# Side-chain changes in an antibody Fv against a putative Halobacteroidaceae transcriptional regulator

The starting design is an antibody Fv modelled against a putative transcriptional regulator from Halobacteroidaceae, on a site that spans helices, strands and loops. No binding was measured, and all structures and outcomes here are computational predictions. Residues are numbered sequentially along each chain.

Target: MKEKIEDTVPLLKALADERRLQIINLLSCGKMCVCDLTDNLEISQPNMSHHLKVLKNAGLIKATKRGKWVDYELDNERIKELQKNLDFMVTKQPHQPDLEKSNC

Starting design: VH: QVQLVQSGAEVKKPGSSVKVSCKASGGSFNSSSFSWVRQAPGQGLEYLGWIVPSMGSTKYNEKFKGRVTITADKSTSTAYMELSSLRSEDTAVYYCARNIQTPRGKDSEDYWGQGTMVTVSS VL: DVVMTQSPLSLPVTLGQPASISCRSSQSLVDKDGINQLYWFQQRPGQSPRRLIYKASNRDSGVPDRFSGSGSGTDFTLKISRVEAEDVGVYYCMQAIQEIETFGQGTKLEIK

Predicted starting complex, target first:
Amino acid sequence: MKEKIEDTVPLLKALADERRLQIINLLSCGKMCVCDLTDNLEISQPNMSHHLKVLKNAGLIKATKRGKWVDYELDNERIKELQKNLDFMVTKQPHQPDLEKSNC
Amino acid sequence: QVQLVQSGAEVKKPGSSVKVSCKASGGSFNSSSFSWVRQAPGQGLEYLGWIVPSMGSTKYNEKFKGRVTITADKSTSTAYMELSSLRSEDTAVYYCARNIQTPRGKDSEDYWGQGTMVTVSS
Amino acid sequence: DVVMTQSPLSLPVTLGQPASISCRSSQSLVDKDGINQLYWFQQRPGQSPRRLIYKASNRDSGVPDRFSGSGSGTDFTLKISRVEAEDVGVYYCMQAIQEIETFGQGTKLEIK
Repeated sequence: MKEKIEDTVPLLKALADERRLQIINLLSCGKMCVCDLTDNLEISQPNMSHHLKVLKNAGLIKATKRGKWVDYELDNERIKELQKNLDFMVTKQPHQPDLEKSNC
Repeated sequence: QVQLVQSGAEVKKPGSSVKVSCKASGGSFNSSSFSWVRQAPGQGLEYLGWIVPSMGSTKYNEKFKGRVTITADKSTSTAYMELSSLRSEDTAVYYCARNIQTPRGKDSEDYWGQGTMVTVSS
Repeated sequence: DVVMTQSPLSLPVTLGQPASISCRSSQSLVDKDGINQLYWFQQRPGQSPRRLIYKASNRDSGVPDRFSGSGSGTDFTLKISRVEAEDVGVYYCMQAIQEIETFGQGTKLEIK
């Protein structure tokens, strides 16, 4: 439990922004360059670069060079890991006895 | 229709600088890269470098040792190439080339300006 | 740096006959997605270069179907099935596997 919370907090902090959630949603459609993202979002180039850096540093997206272009995509393994951690945290565990005796 | 129009021919002295402009019309500026290629008289094509304005990125051919600067101005849809410390060997036609990416980079469109003759002579 | 070597450098061809231009690279031009980053350009006399073929084998819009590109890895070929008078010019291959592209030396195609 403690390890799952510590692993999850940085991911949630990176996602706690309207623009970064919009970027994540666009990337669910597949790889995109900054040009694709900028065409779909009215964000300045410095702000777009900032948001992409925050998401990349959290491990939520990957960058791949394609000649002079950089393509971004979701790290699907990392996203699934986040989903599983959240589900684990809010789901009653089968071997968790005596909830009537605990302060929950 | 996409067009690239470059600035006029220039005659320069050794040691000076030249700045060539490339005005783009049509197409998506955000989806564009702008490259500069030169051709000395009777010679082949040589890459100078490129800019991708939407990414704020540039790259230069190391042969020029920092003598090349490439910029772009979105408000005027114009790319620029400046070459400093001119030598007689820099006498060439300078081309701008624009590559416009389709979504996700599956295809691209390639357009070239008319070229700009730069002559370096004492 | 990736070195691009073309052969022949001069190619006299009879009208209506096929032409073939070879381009060899010092390194593989296959990117991580399995795509050959090799491009062919035509420069007619007195004109700017024009891209003919992208990603080794794909014709650009408006390029006649008598032009075809083939090859993979380090060896590439541009073919013209039947040379026409308008095909006179210099042909260049170009690699785009690195951030700075490099051109071959050029092949001058002439009608004999």

Heavy-chain W50, V52, M55 and Q101 gather around target K68, W69 and V70. Light-chain E99 and E101 form salt bridges with target K65 and K68, respectively. On the helical side, heavy-chain N30 hydrogen-bonds to target D39, and the backbone of heavy-chain R104 to target D36. Each mutant is built on and compared with the incumbent, the best design so far.

## The strand face and its rim

Together, light-chain E99->D and E101->T are predicted to be tolerated. The shorter D99 still pairs with target K65, whereas T101 gives up the salt bridge to target K68, suggesting that this bridge is dispensable here. With no net gain, the starting design remains the incumbent.

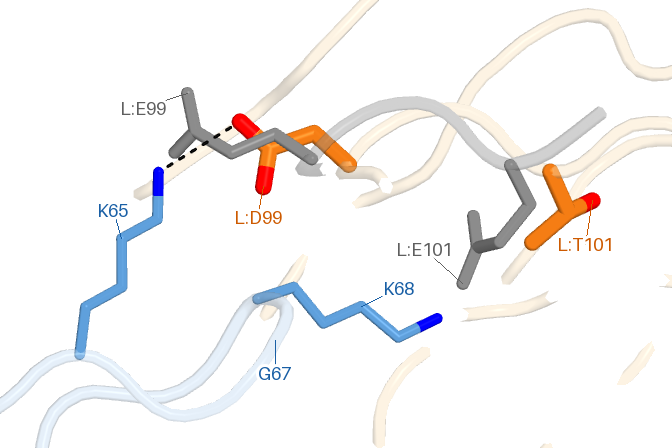
Light-chain E99->D and E101->T beside target K65 and K68, with old side chains gray, new ones orange and target residues blue. Each close-up shows one of several predicted models, with close polar atoms joined by dashes; the description keeps to bonds found in a majority of the models.

Heavy-chain Q101->R is predicted to be neutral. Arginine still lies against target W69 and also reaches C33, but trades a hydrogen bond to target R66 for a salt bridge to D71. The exchange appears even and is not retained.

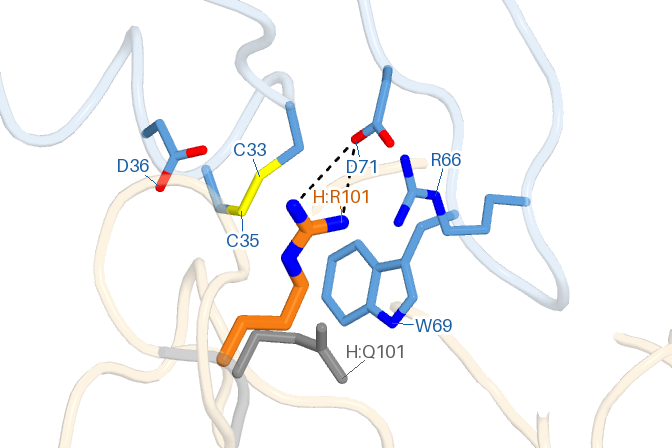
Heavy-chain Q101->R among target C33, R66, W69 and D71.

The prediction for light-chain D33->Q is that it is tolerated. Aspartate only grazes target K31, and glutamine only grazes target T64, so there is probably little to gain or lose. The incumbent stands.

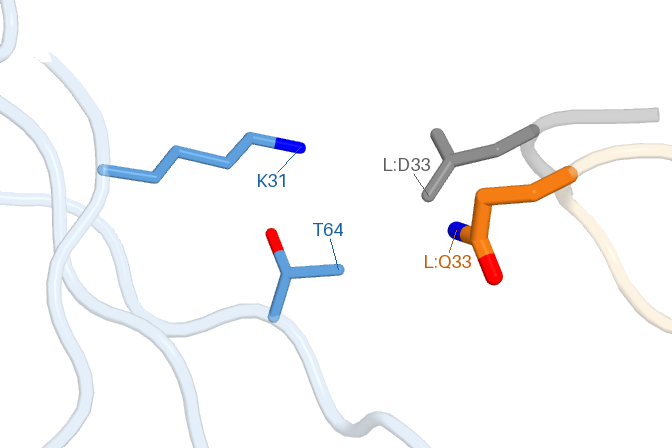
Light-chain D33->Q near target K31 and T64.

## The acidic helix and neighbouring W69

Heavy-chain S31->N is predicted to make no appreciable difference. Serine lies at the fringe of target C35, D39 and W69, while asparagine settles against C35. That contact alone seems insufficient, and the change is dropped.

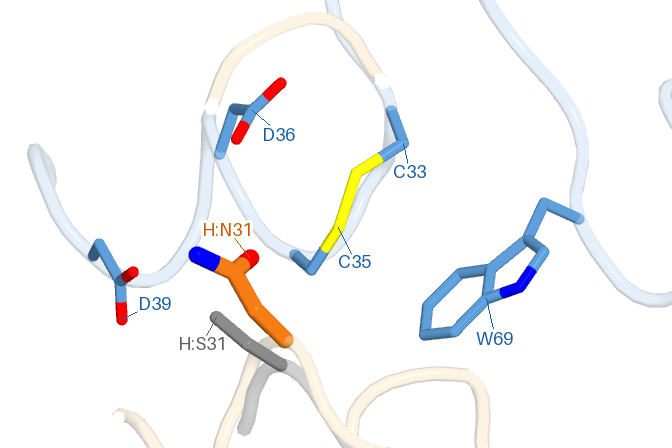
Heavy-chain S31->N facing target C35, D36, D39 and W69.

At the same position, heavy-chain S31->R is predicted to be strongly advantageous. Arginine rests against target C35 and D39 and forms salt bridges with both D36 and D39. Nearby, heavy-chain S33 gains contacts with target K68 and W69. Since asparagine also reaches C35 without benefit, the likely explanation is a long, positive side chain that engages both helix carboxylates. This mutant becomes the incumbent.

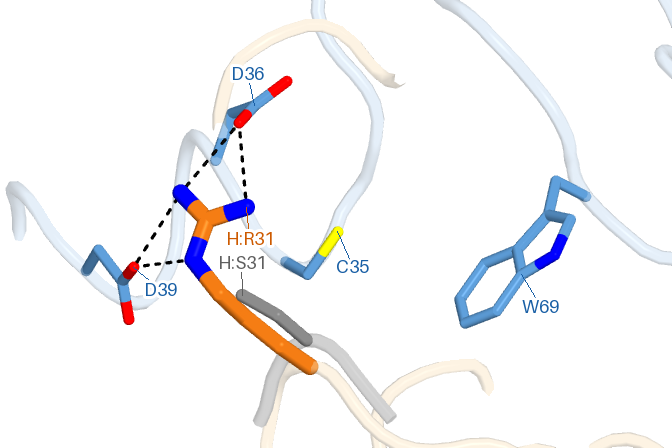
Heavy-chain S31->R facing target C35, D36, D39 and W69.

Combining heavy-chain N30->S and Q101->D is predicted to be damaging. S30 hydrogen-bonds to target D39, where the incumbent's N30 merely brushes target C35 and T38. D101 keeps contact with target W69 and turns the hydrogen bond to R66 into a salt bridge. However, heavy-chain S33 loses its hold on target K68 and W69, which may outweigh these local gains. Neither change can be blamed alone, and neither is kept.

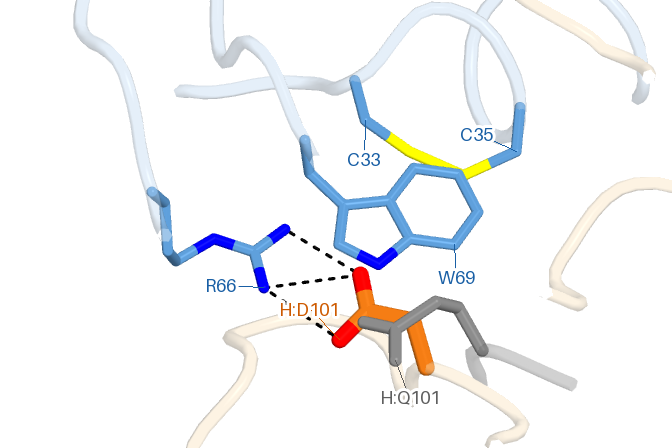
Heavy-chain Q101->D beside target R66 and W69.

A mutant carrying heavy-chain S33->D and G56->S is predicted to be advantageous. D33 replaces serine's hydrogen bond to target K68 with a salt bridge and adds a hydrogen bond to W69. Target Q45, scarcely contacted by the glycine, gains hydrogen bonds with S56 and the backbone of heavy-chain S54, although heavy-chain M55 leaves target V34. Either set of polar contacts could supply the benefit, and both changes enter the incumbent.

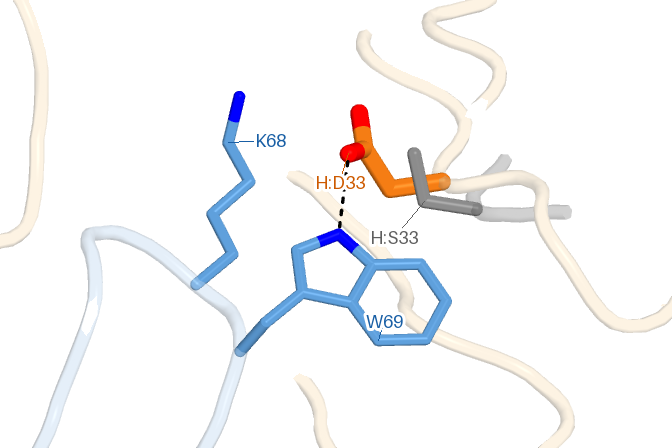
Heavy-chain S33->D beside target K68 and W69.

Heavy-chain S32->I is predicted to be severely damaging. Both side chains make only glancing contact with target W69, so the contacts do not explain the result. A bulky, branched residue might disturb the loop that presents heavy-chain R31 and D33. Serine stays.

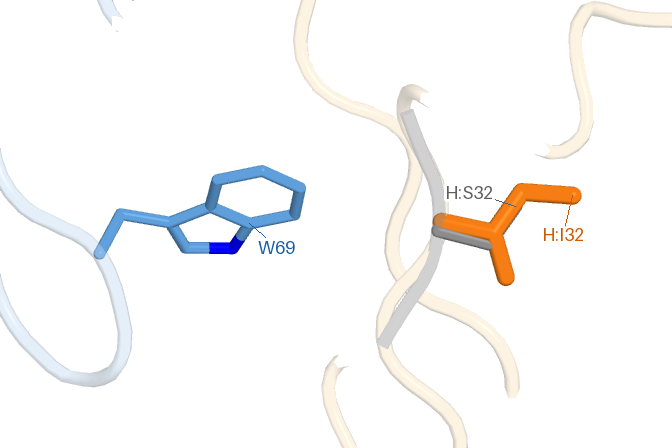
Heavy-chain S32->I near target W69.

The charge reversal heavy-chain R104->D is predicted to be damaging. Arginine lies against target C29 and G30 and hydrogen-bonds to the C29 backbone, while its own backbone bonds to target D36. Aspartate holds no stable contact, and heavy-chain D33 also loses target W69. A short, negative side chain plausibly lacks the reach and is unwelcome near the acidic helix, and the incumbent keeps R104.

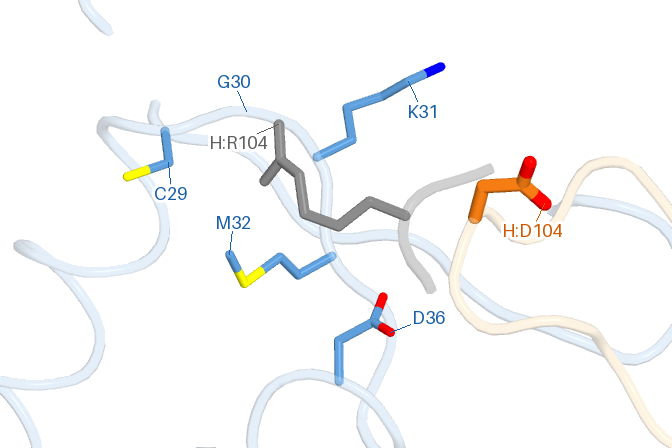
Heavy-chain R104->D with target C29, G30, M32 and D36.

## Around target K68

Light-chain E101->D is predicted to be tolerated. The shorter acid preserves the salt bridge to target K68, while heavy-chain D33 loses its own bridge to that lysine. The lysine apparently does not need both partners. The change is not carried forward.

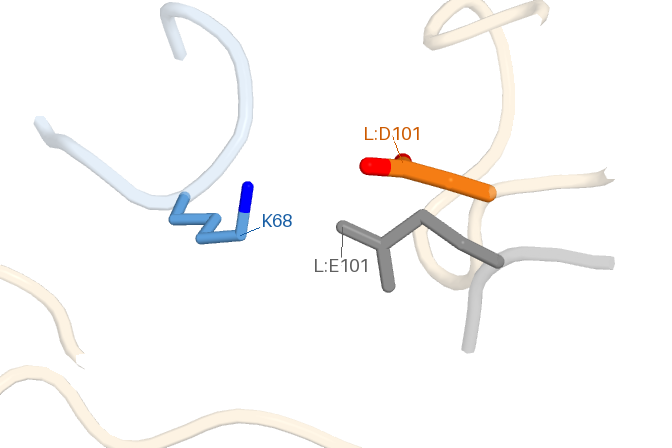
Light-chain E101->D beside target K68.

Heavy-chain R31->E with M55->Y is predicted to be severely damaging. In the incumbent, R31 pairs with target D36 and D39, and M55 lies against target W69 and V70. The mutant cannot be placed reliably on the target, so its contacts are unknown. Glutamate may be repelled by the helix acids, and a rigid tyrosine may fit less well than flexible methionine, but their effects cannot be separated. Both are discarded.

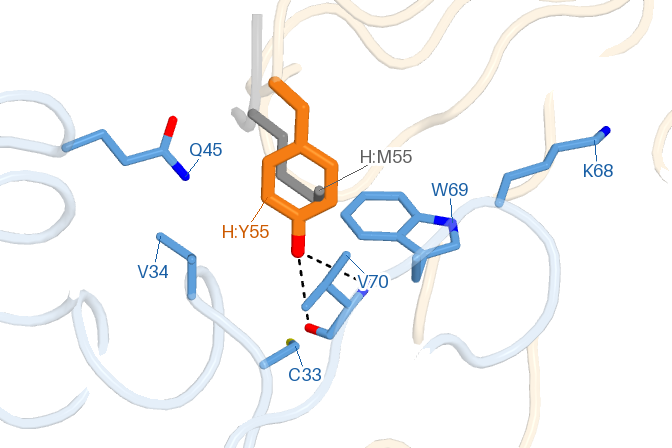
Heavy-chain M55->Y with target V34, Q45, W69 and V70.

For heavy-chain D33->N, the predicted effect is neutral. Asparagine stays against target K68 but lacks the salt bridge and the contacts with target W69. Negative charge here therefore seems unnecessary, which cautions against crediting that bridge for the earlier gain from S33->D with G56->S. The incumbent keeps D33.

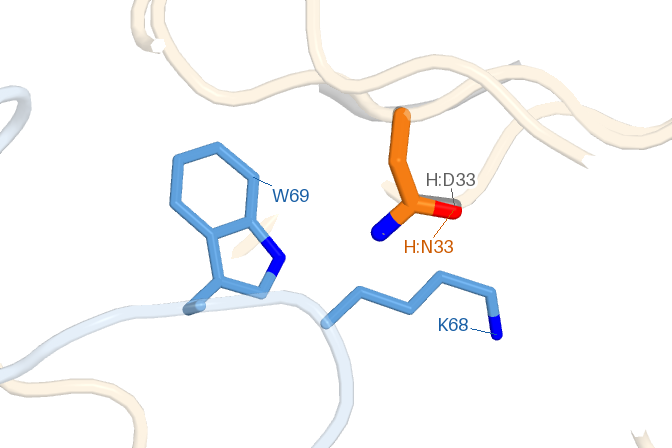
Heavy-chain D33->N beside target K68 and W69.

The pairing of heavy-chain D33->V and V52->W is predicted to be strongly damaging. Both original residues sit against target K68 and W69, but the mutant yields no trustworthy binding geometry. Tryptophan may crowd a space suited to valine, while V33 removes a polar partner for the lysine. The cause remains unresolved, and the incumbent is unchanged.

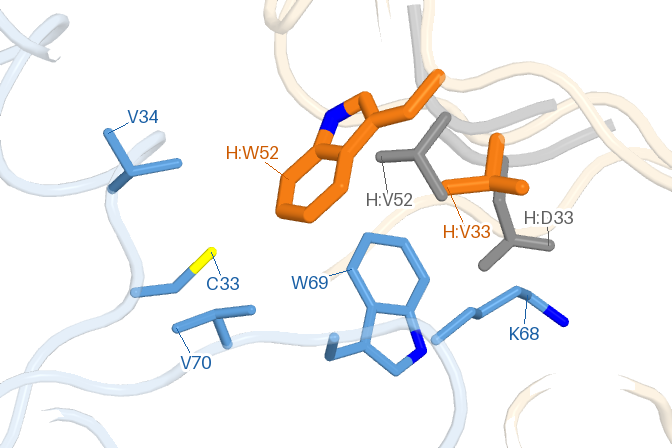
Heavy-chain D33->V and V52->W with target K68, W69 and V70.

## The surface by target V34, T38 and Q45

Heavy-chain S54->I is predicted to be advantageous. Serine offers only a backbone hydrogen bond to target Q45. Isoleucine preserves it and nestles against target V34, T38, Q45 and W69, probably burying nonpolar surface that serine leaves uncovered. This mutant becomes the incumbent.

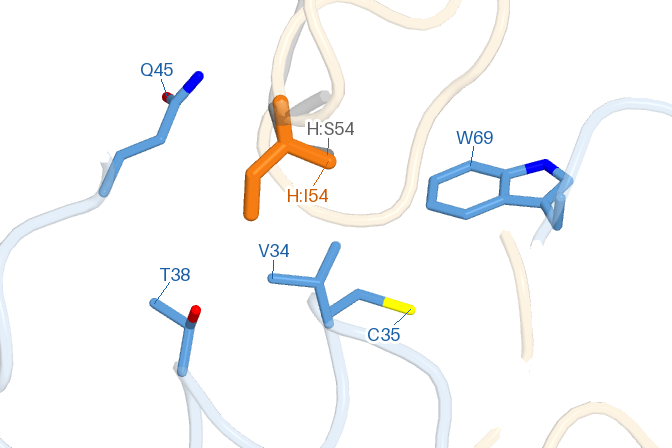
Heavy-chain S54->I among target V34, T38, Q45 and W69.

Enlarging that residue with heavy-chain I54->W is predicted to be damaging. Tryptophan retains target V34 and Q45, reaches M48 and hydrogen-bonds to T38, and other heavy-chain residues gain contacts too. Yet neither it nor heavy-chain D33 now rests against target W69. Fit may matter more here than added bulk, and I54 is retained.

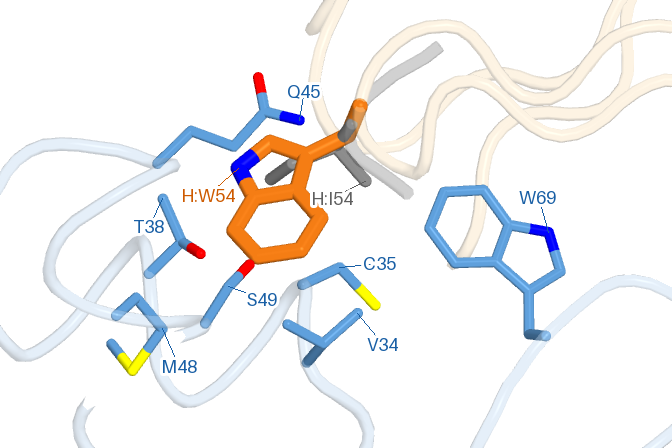
Heavy-chain I54->W among target V34, T38, Q45, M48 and W69.

## The complete interface

The best design overall carries heavy-chain S31->R, S33->D, S54->I and G56->S. Relative to the start, this combination is predicted to be strongly advantageous, and its interface is modelled with confidence.

Final design: VH: QVQLVQSGAEVKKPGSSVKVSCKASGGSFNRSDFSWVRQAPGQGLEYLGWIVPIMSSTKYNEKFKGRVTITADKSTSTAYMELSSLRSEDTAVYYCARNIQTPRGKDSEDYWGQGTMVTVSS VL: DVVMTQSPLSLPVTLGQPASISCRSSQSLVDKDGINQLYWFQQRPGQSPRRLIYKASNRDSGVPDRFSGSGSGTDFTLKISRVEAEDVGVYYCMQAIQEIETFGQGTKLEIK

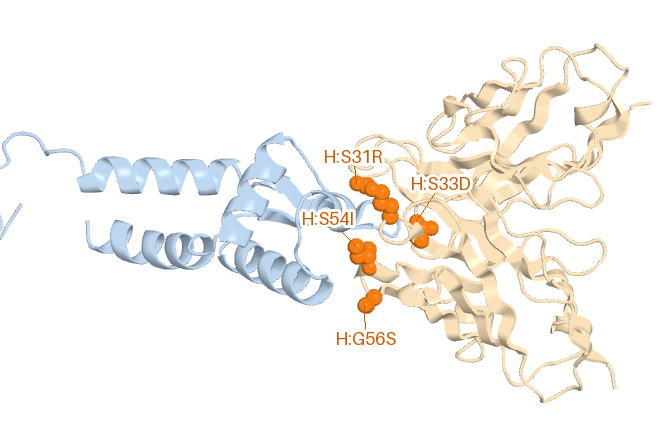
The final complex, with the target pale blue, the binder pale orange and side chains that differ from the start as orange spheres.

The predictions most clearly favor a long, positive side chain at heavy-chain 31, facing target D36 and D39, and a medium-sized hydrophobic one at heavy-chain 54, against target V34, T38 and W69. They also favor keeping heavy-chain R104 by target C29 and a small serine at heavy-chain 32. Aspartate or asparagine suits heavy-chain 33, while heavy-chain S56 is supported only as part of a pair.

Heavy-chain W50, V52, M55 and Q101 cover target K68 to V70 in the model, though their individual importance is not established. The light-chain acids at 33, 99 and 101 accept the replacements tried without gain. The predictions argue against heavy-chain I32, W54 and D104, and against the heavy-chain combinations E31 with Y55 and V33 with W52.